Client: The target is a Mor transcription activator family protein from Carnobacteriaceae, possibly one domain of it: MNLVSIAHDYVIEVIGEDKFNELCEKYAGHTLYFPKKRNPFNTTNERNEWIFKAFMSGRGYEFIANEVGLQRDTVIRIIKECTKTKKESLK

The starting antibody Fv is: VH: QVQLVQSGAEVKKPGSSVKVSCKASGYTFSDEKIHWVRQAPGQGLEWMGVITHLVDYIDYNQRFKGRVTITADESTSTAYMELSSLRSEDTAVYYCARGPQGELALAYWGQGTLVTVSS VL: DIVMTQTPLSLSVTPGQPASISCRSSRSALDDFGDILVHWYLQKPGQSPQLLIYKVSNRYIGVPDRFSGSGSGTDFTLKISRVEAEDVGVYYCSQSLQGRNTFGQGTKLEIK

Where do they meet?

Consultant: On a mostly helical surface from Trp50 to Lys87, including the Gly58–Arg59–Gly60 loop. Heavy-chain CDR-H2 covers Phe55, Tyr61 and Ile79, CDR-H3 meets the loop, and light-chain CDR-L1 lies by Trp50 and Arg59. I label antibody residues HC or LC, numbered sequentially along each chain; unlabelled residues are the target's. All structures and binding effects here are computed, not measured. Each variant is compared with the parent, the best design so far.

Client: What does LC D31G do? That CDR-L1 aspartate forms a salt bridge with Arg59.

Consultant: It is predicted to be harmless, and the parent stays. Glycine makes no steady contact, but the bridge may be dispensable because LC Asp35 also pairs with Arg59.

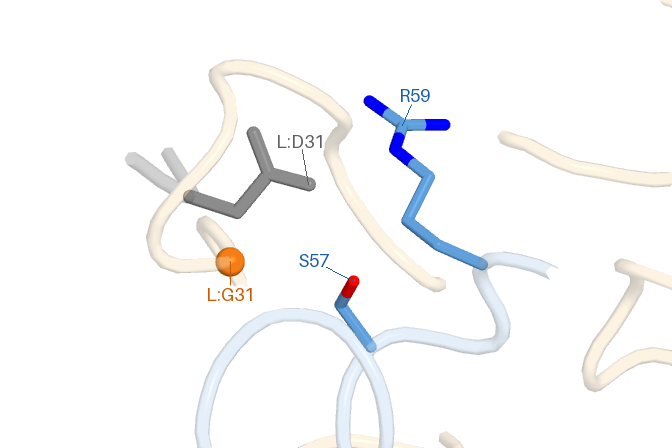
LC D31G near Ser57 and Arg59, with the old side chain gray, the new one orange and target residues blue. Only one of the repeated predictions is pictured each time, with dashes for its possible hydrogen bonds; the text goes by what most predictions agree on, which may be fewer bonds.

Client: What about HC D31Y, HC L54W and LC D32G together? HC Asp31 pairs with Arg72, HC Leu54 packs against Tyr61 and Ile76, and LC Asp32 grazes Lys53.

Consultant: That is predicted to be very harmful, with no reliable placement of the antibody. Losing a charge pair while adding two bulky rings could be responsible, but the effects cannot be separated.

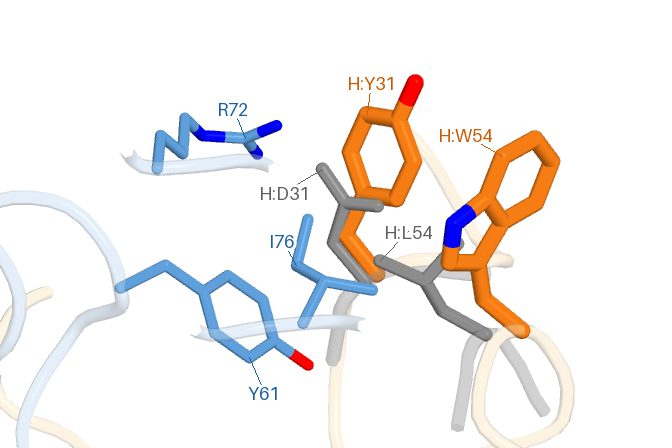
HC D31Y and HC L54W overlaid on the parent's pose, with Tyr61, Arg72 and Ile76.

Client: And HC T52N, HC L54G and LC Q98N? In CDR-H2, HC Thr52 rests on Phe55 and HC Leu54 on Tyr61 and Ile76. In CDR-L3, LC Gln98 brushes Met56.

Consultant: The set is predicted to be helpful and becomes the parent. Both asparagines keep their predecessors' contacts, HC Gly54 only skims Lys80, and HC Val55 leaves Tyr61. Reduced packing doesn't explain a gain; perhaps glycine lets the loop settle more comfortably.

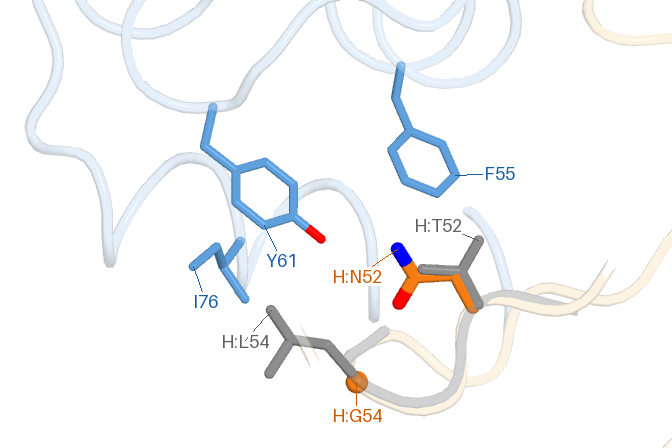
HC T52N and HC L54G beside Phe55, Tyr61 and Ile76.

Client: LC Gly99, in CDR-L3, makes a backbone hydrogen bond with Met56. How does G99M fare?

Consultant: This replacement is predicted to be helpful and is carried forward. Methionine packs against Phe55 and Met56, and HC Val55 regains Tyr61. The new hydrophobic contact probably outweighs losing both that backbone bond and the one from HC Lys33 to Phe55.

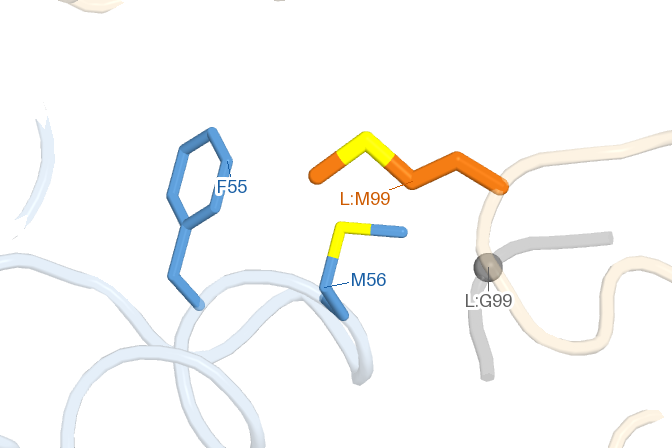
LC G99M with Phe55 and Met56.

Client: Suppose we combine HC K33S, N52F and E103Y. HC Lys33 and HC Glu103 just reach Gly58, while HC Asn52 sits on Phe55 and now hydrogen-bonds to Tyr61.

Consultant: They are predicted to be harmless, and are not kept. HC Phe52 packs on Phe55 and Tyr61, HC Ser33 has no steady partner, and HC Tyr103 still only grazes Gly58. LC Asp31 gains Ser57, but HC Tyr57 leaves Phe55, so gains and losses may cancel.

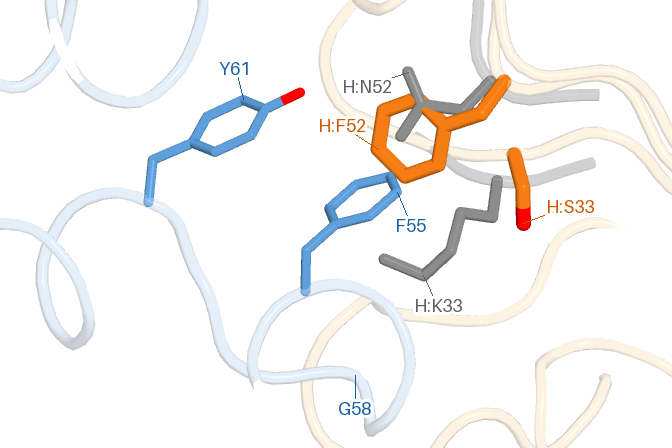
HC N52F and HC K33S near Phe55, Gly58 and Tyr61.

Client: Does LC L30V matter? That CDR-L1 leucine has no steady target contact.

Consultant: It is predicted to be harmless, leaving the parent in place. Valine makes no steady contact either, which probably explains it, though nearby LC Asp32 trades a salt bridge with Lys53 for packing.

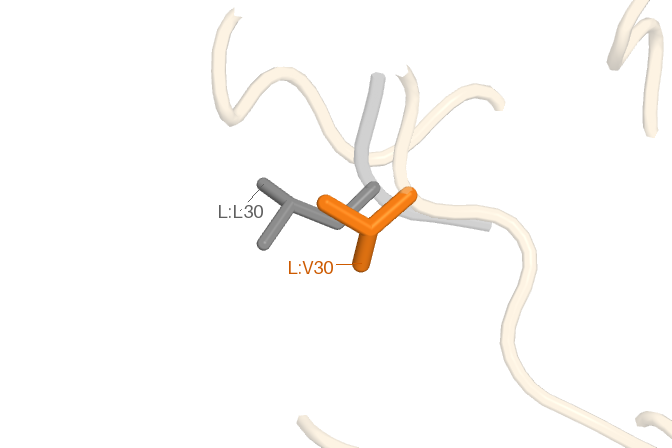
LC L30V, with no target residue close enough to show.

Client: How about HC Q101H with LC D31W and F33W? HC Gln101 now lacks a steady partner, LC Asp31 pairs with Arg59, and LC Phe33 lies against Trp50, Lys53, Ala54, Ser57 and Arg59.

Consultant: The combination is predicted to be harmful. HC His101 hydrogen-bonds to Glu62. LC Trp31 packs on Lys53 and Ser57, while LC Trp33 loses those two and reaches Phe63. Two large rings may crowd this patch; the lost bridge is a weaker suspect, given LC D31G.

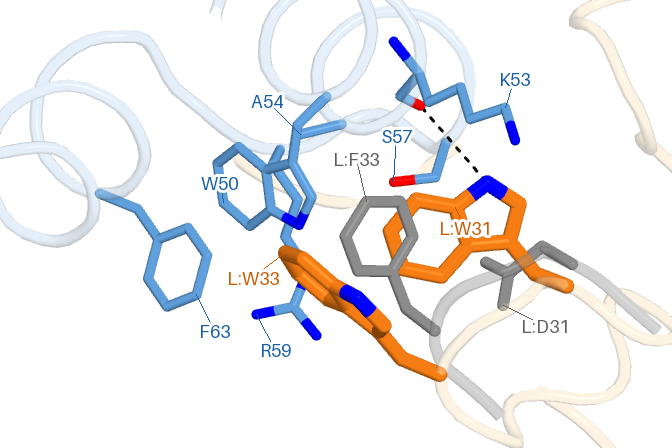
LC F33W and LC D31W with Trp50, Lys53, Ala54, Ser57, Arg59 and Phe63.

Client: And HC E32Y, K33A and Q101E? Of the old residues, only HC Lys33, in CDR-H1, touches the target, and just faintly at Gly58.

Consultant: Predicted to be helpful, this variant becomes the parent. None of the new side chains makes steady contact, but HC Glu103 gains a backbone hydrogen bond with Gly58. The effect may be indirect, through loop shape or removal of a positive charge near a basic surface.

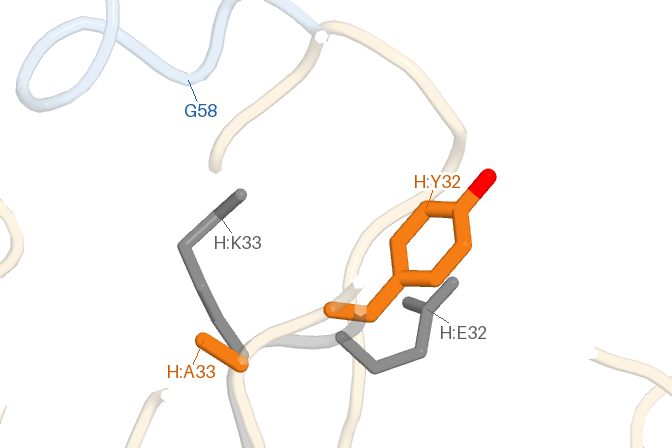
HC K33A and HC E32Y near Gly58.

Client: What of HC G102S with LC D35E and M99I? HC Gly102 skims the Gly58–Gly60 loop, LC Asp35 bridges to Arg59, and LC Met99 covers Phe55 and Met56.

Consultant: Together they are predicted to be harmful. HC Ser102 and LC Ile99 keep the same partners, but LC Glu35 scarcely reaches Arg59. HC Asn52 also leaves Phe55, although HC Asp56 gains a bridge to Lys80. Glutamate's extra length may misplace its charge, but no single replacement can be blamed.

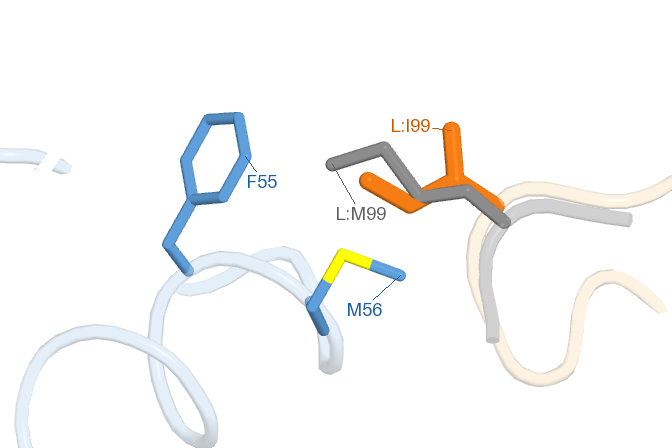
LC M99I with Phe55 and Met56.

Client: Take HC N52K alone, replacing the asparagine that packs on Phe55 and hydrogen-bonds to Tyr61.

Consultant: It is predicted to be harmful. Lysine packs against both rings and HC Val55 gains Ile76, but the Tyr61 hydrogen bond goes, as does HC Glu103's bond to Gly58. Since phenylalanine was tolerated here in another combination, the cost may lie in the added charge or the disturbed CDR-H3 contact.

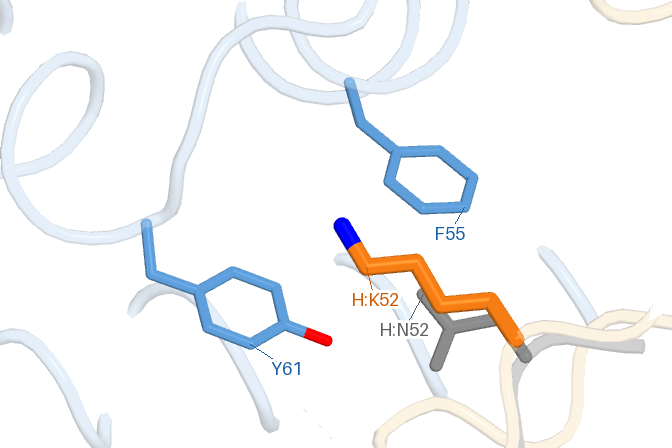
HC N52K with Phe55 and Tyr61.

Client: What happens with HC D31E, HC N52I and LC F33Y? HC Asp31 pairs with Arg72, HC Asn52 engages Phe55 and Tyr61, and LC Phe33 fills the patch between Trp50 and Arg59.

Consultant: They are predicted to be very harmful. HC Glu31 keeps the bridge and adds Tyr61 packing, and LC Tyr33 adds hydrogen bonds to the Trp50 and Ala54 backbone. However, HC Ile52 loses Tyr61, and HC Tyr57 loses Phe55. Those losses may contribute, though the contacts hardly explain so large a drop.

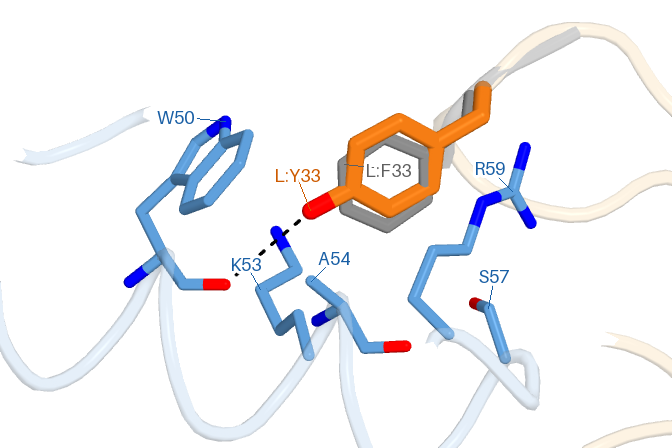
LC F33Y with Trp50, Lys53, Ala54, Ser57 and Arg59.

Client: HC Tyr57, in CDR-H2, lies across Phe55, Met56 and Thr83. What does Y57R do?

Consultant: By itself it is predicted to be very harmful, and no trustworthy pose emerges. A flexible, charged side chain probably cannot replace a flat ring on this largely nonpolar patch, especially with lysines nearby on the target.

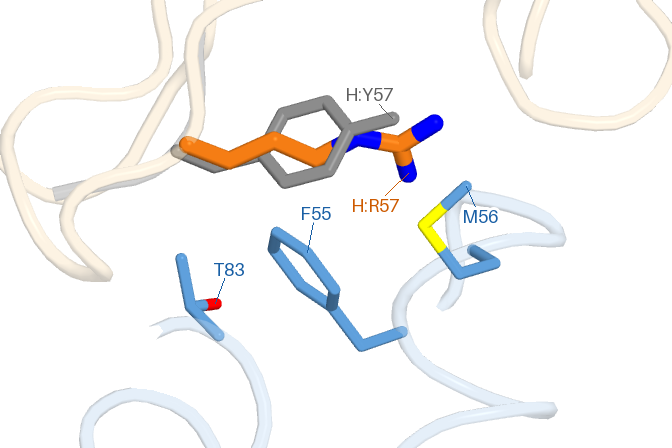
HC Y57R overlaid on the parent's pose, with Phe55, Met56 and Thr83.

Client: Consider HC G54H with LC D31K and F33Y. HC Gly54 grazes Ile76 and Lys80, LC Asp31 now only brushes Ser57 and Arg59, and LC Phe33 occupies its patch beside Trp50.

Consultant: This variant is predicted to be very harmful. HC His54 packs on Ile76, LC Lys31 has no steady partner, and LC Tyr33 hydrogen-bonds with Ala54 and Arg59 but cedes Ser57 to LC Asp32. HC Asn52 leaves Phe55. Lysine near Arg59 may be repelled, and burying tyrosine's hydroxyl may be costly, but neither is tested alone.

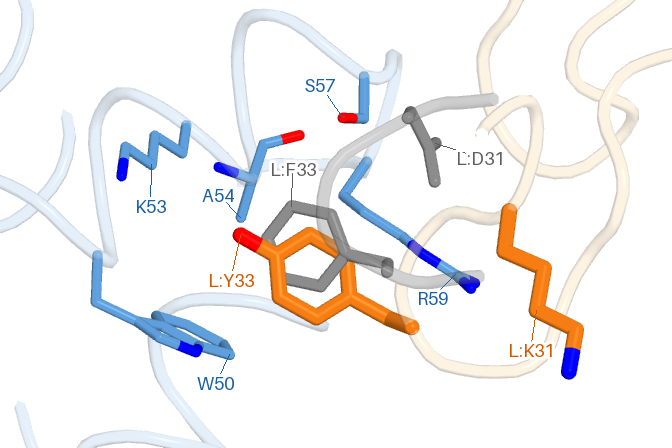
LC F33Y and LC D31K with Trp50, Lys53, Ala54, Ser57 and Arg59.

Client: And HC N52I by itself, again in place of asparagine's contacts with Phe55 and Tyr61?

Consultant: It is predicted to be harmful, though less so than the triple containing it. Isoleucine keeps Phe55 but cannot hydrogen-bond to Tyr61, which HC Asp31 now packs against. HC Tyr57 loses Phe55 and, as with lysine, HC Glu103 loses its Gly58 bond. Asparagine seems to help position its neighbours in this parent.

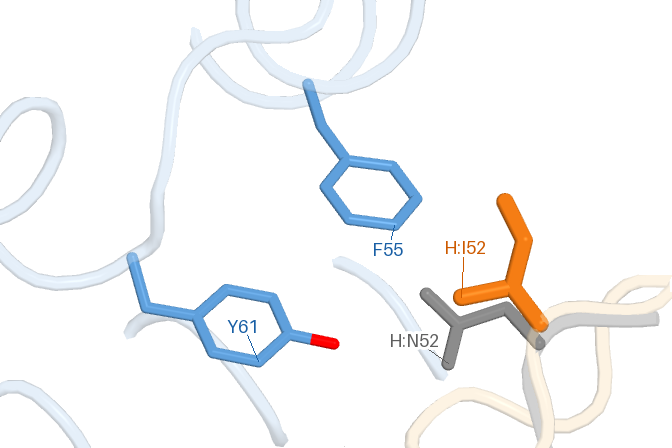
HC N52I with Phe55 and Tyr61.

Client: What about LC M99G, removing the side chain that rests on Phe55 and Met56?

Consultant: The reversal is predicted to be very harmful. Glycine only grazes Met56 and does not recover its original backbone bond, supporting the idea that hydrophobic packing matters here.

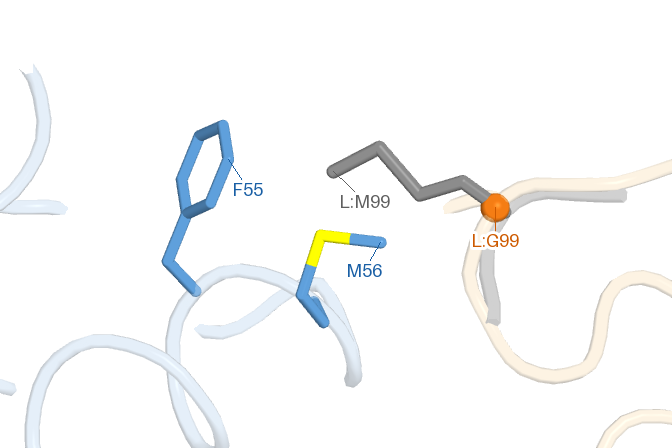
LC M99G with Phe55 and Met56.

Client: Which design is best overall?

Consultant: The one carrying HC E32Y, K33A, T52N, L54G and Q101E with LC Q98N and G99M. It is predicted to bind far better than the start, with a confidently modelled interface.

Its sequence is: VH: QVQLVQSGAEVKKPGSSVKVSCKASGYTFSDYAIHWVRQAPGQGLEWMGVINHGVDYIDYNQRFKGRVTITADESTSTAYMELSSLRSEDTAVYYCARGPEGELALAYWGQGTLVTVSS VL: DIVMTQTPLSLSVTPGQPASISCRSSRSALDDFGDILVHWYLQKPGQSPQLLIYKVSNRYIGVPDRFSGSGSGTDFTLKISRVEAEDVGVYYCSQSLNMRNTFGQGTKLEIK

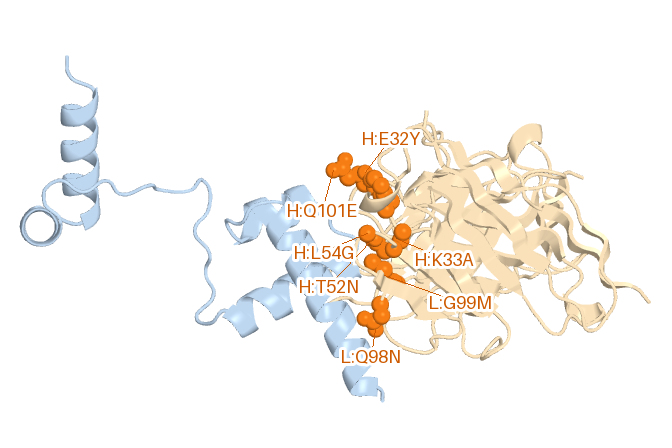
The final complex, with the target pale blue, the antibody pale orange and side chains that differ from the start as orange spheres.

Client: So what does this target want from a binder?

Consultant: The predictions favor nonpolar cover over Phe55 and Met56, from methionine at LC 99 and an aromatic ring at HC 57, with HC Val55 alongside. They favor a small polar asparagine at HC 52, bonded to Tyr61. These are the best-supported choices, apart from the untested valine.

With less direct evidence, they favor phenylalanine at LC 33, glycine at HC 54, CDR-H3 close against Ser57 and Gly58, and aspartates facing the target's positive charges: HC 31 at Arg72, LC 32 at Lys53 and LC 35 at Arg59. LC 30 and LC 31 tolerate smaller residues.

They disfavor arginine at HC 57, lysine or isoleucine at HC 52, and glycine at LC 99. Tyrosine or tryptophan at LC 33 and bulky rings at HC 54 also warrant caution, though those appear only in combinations.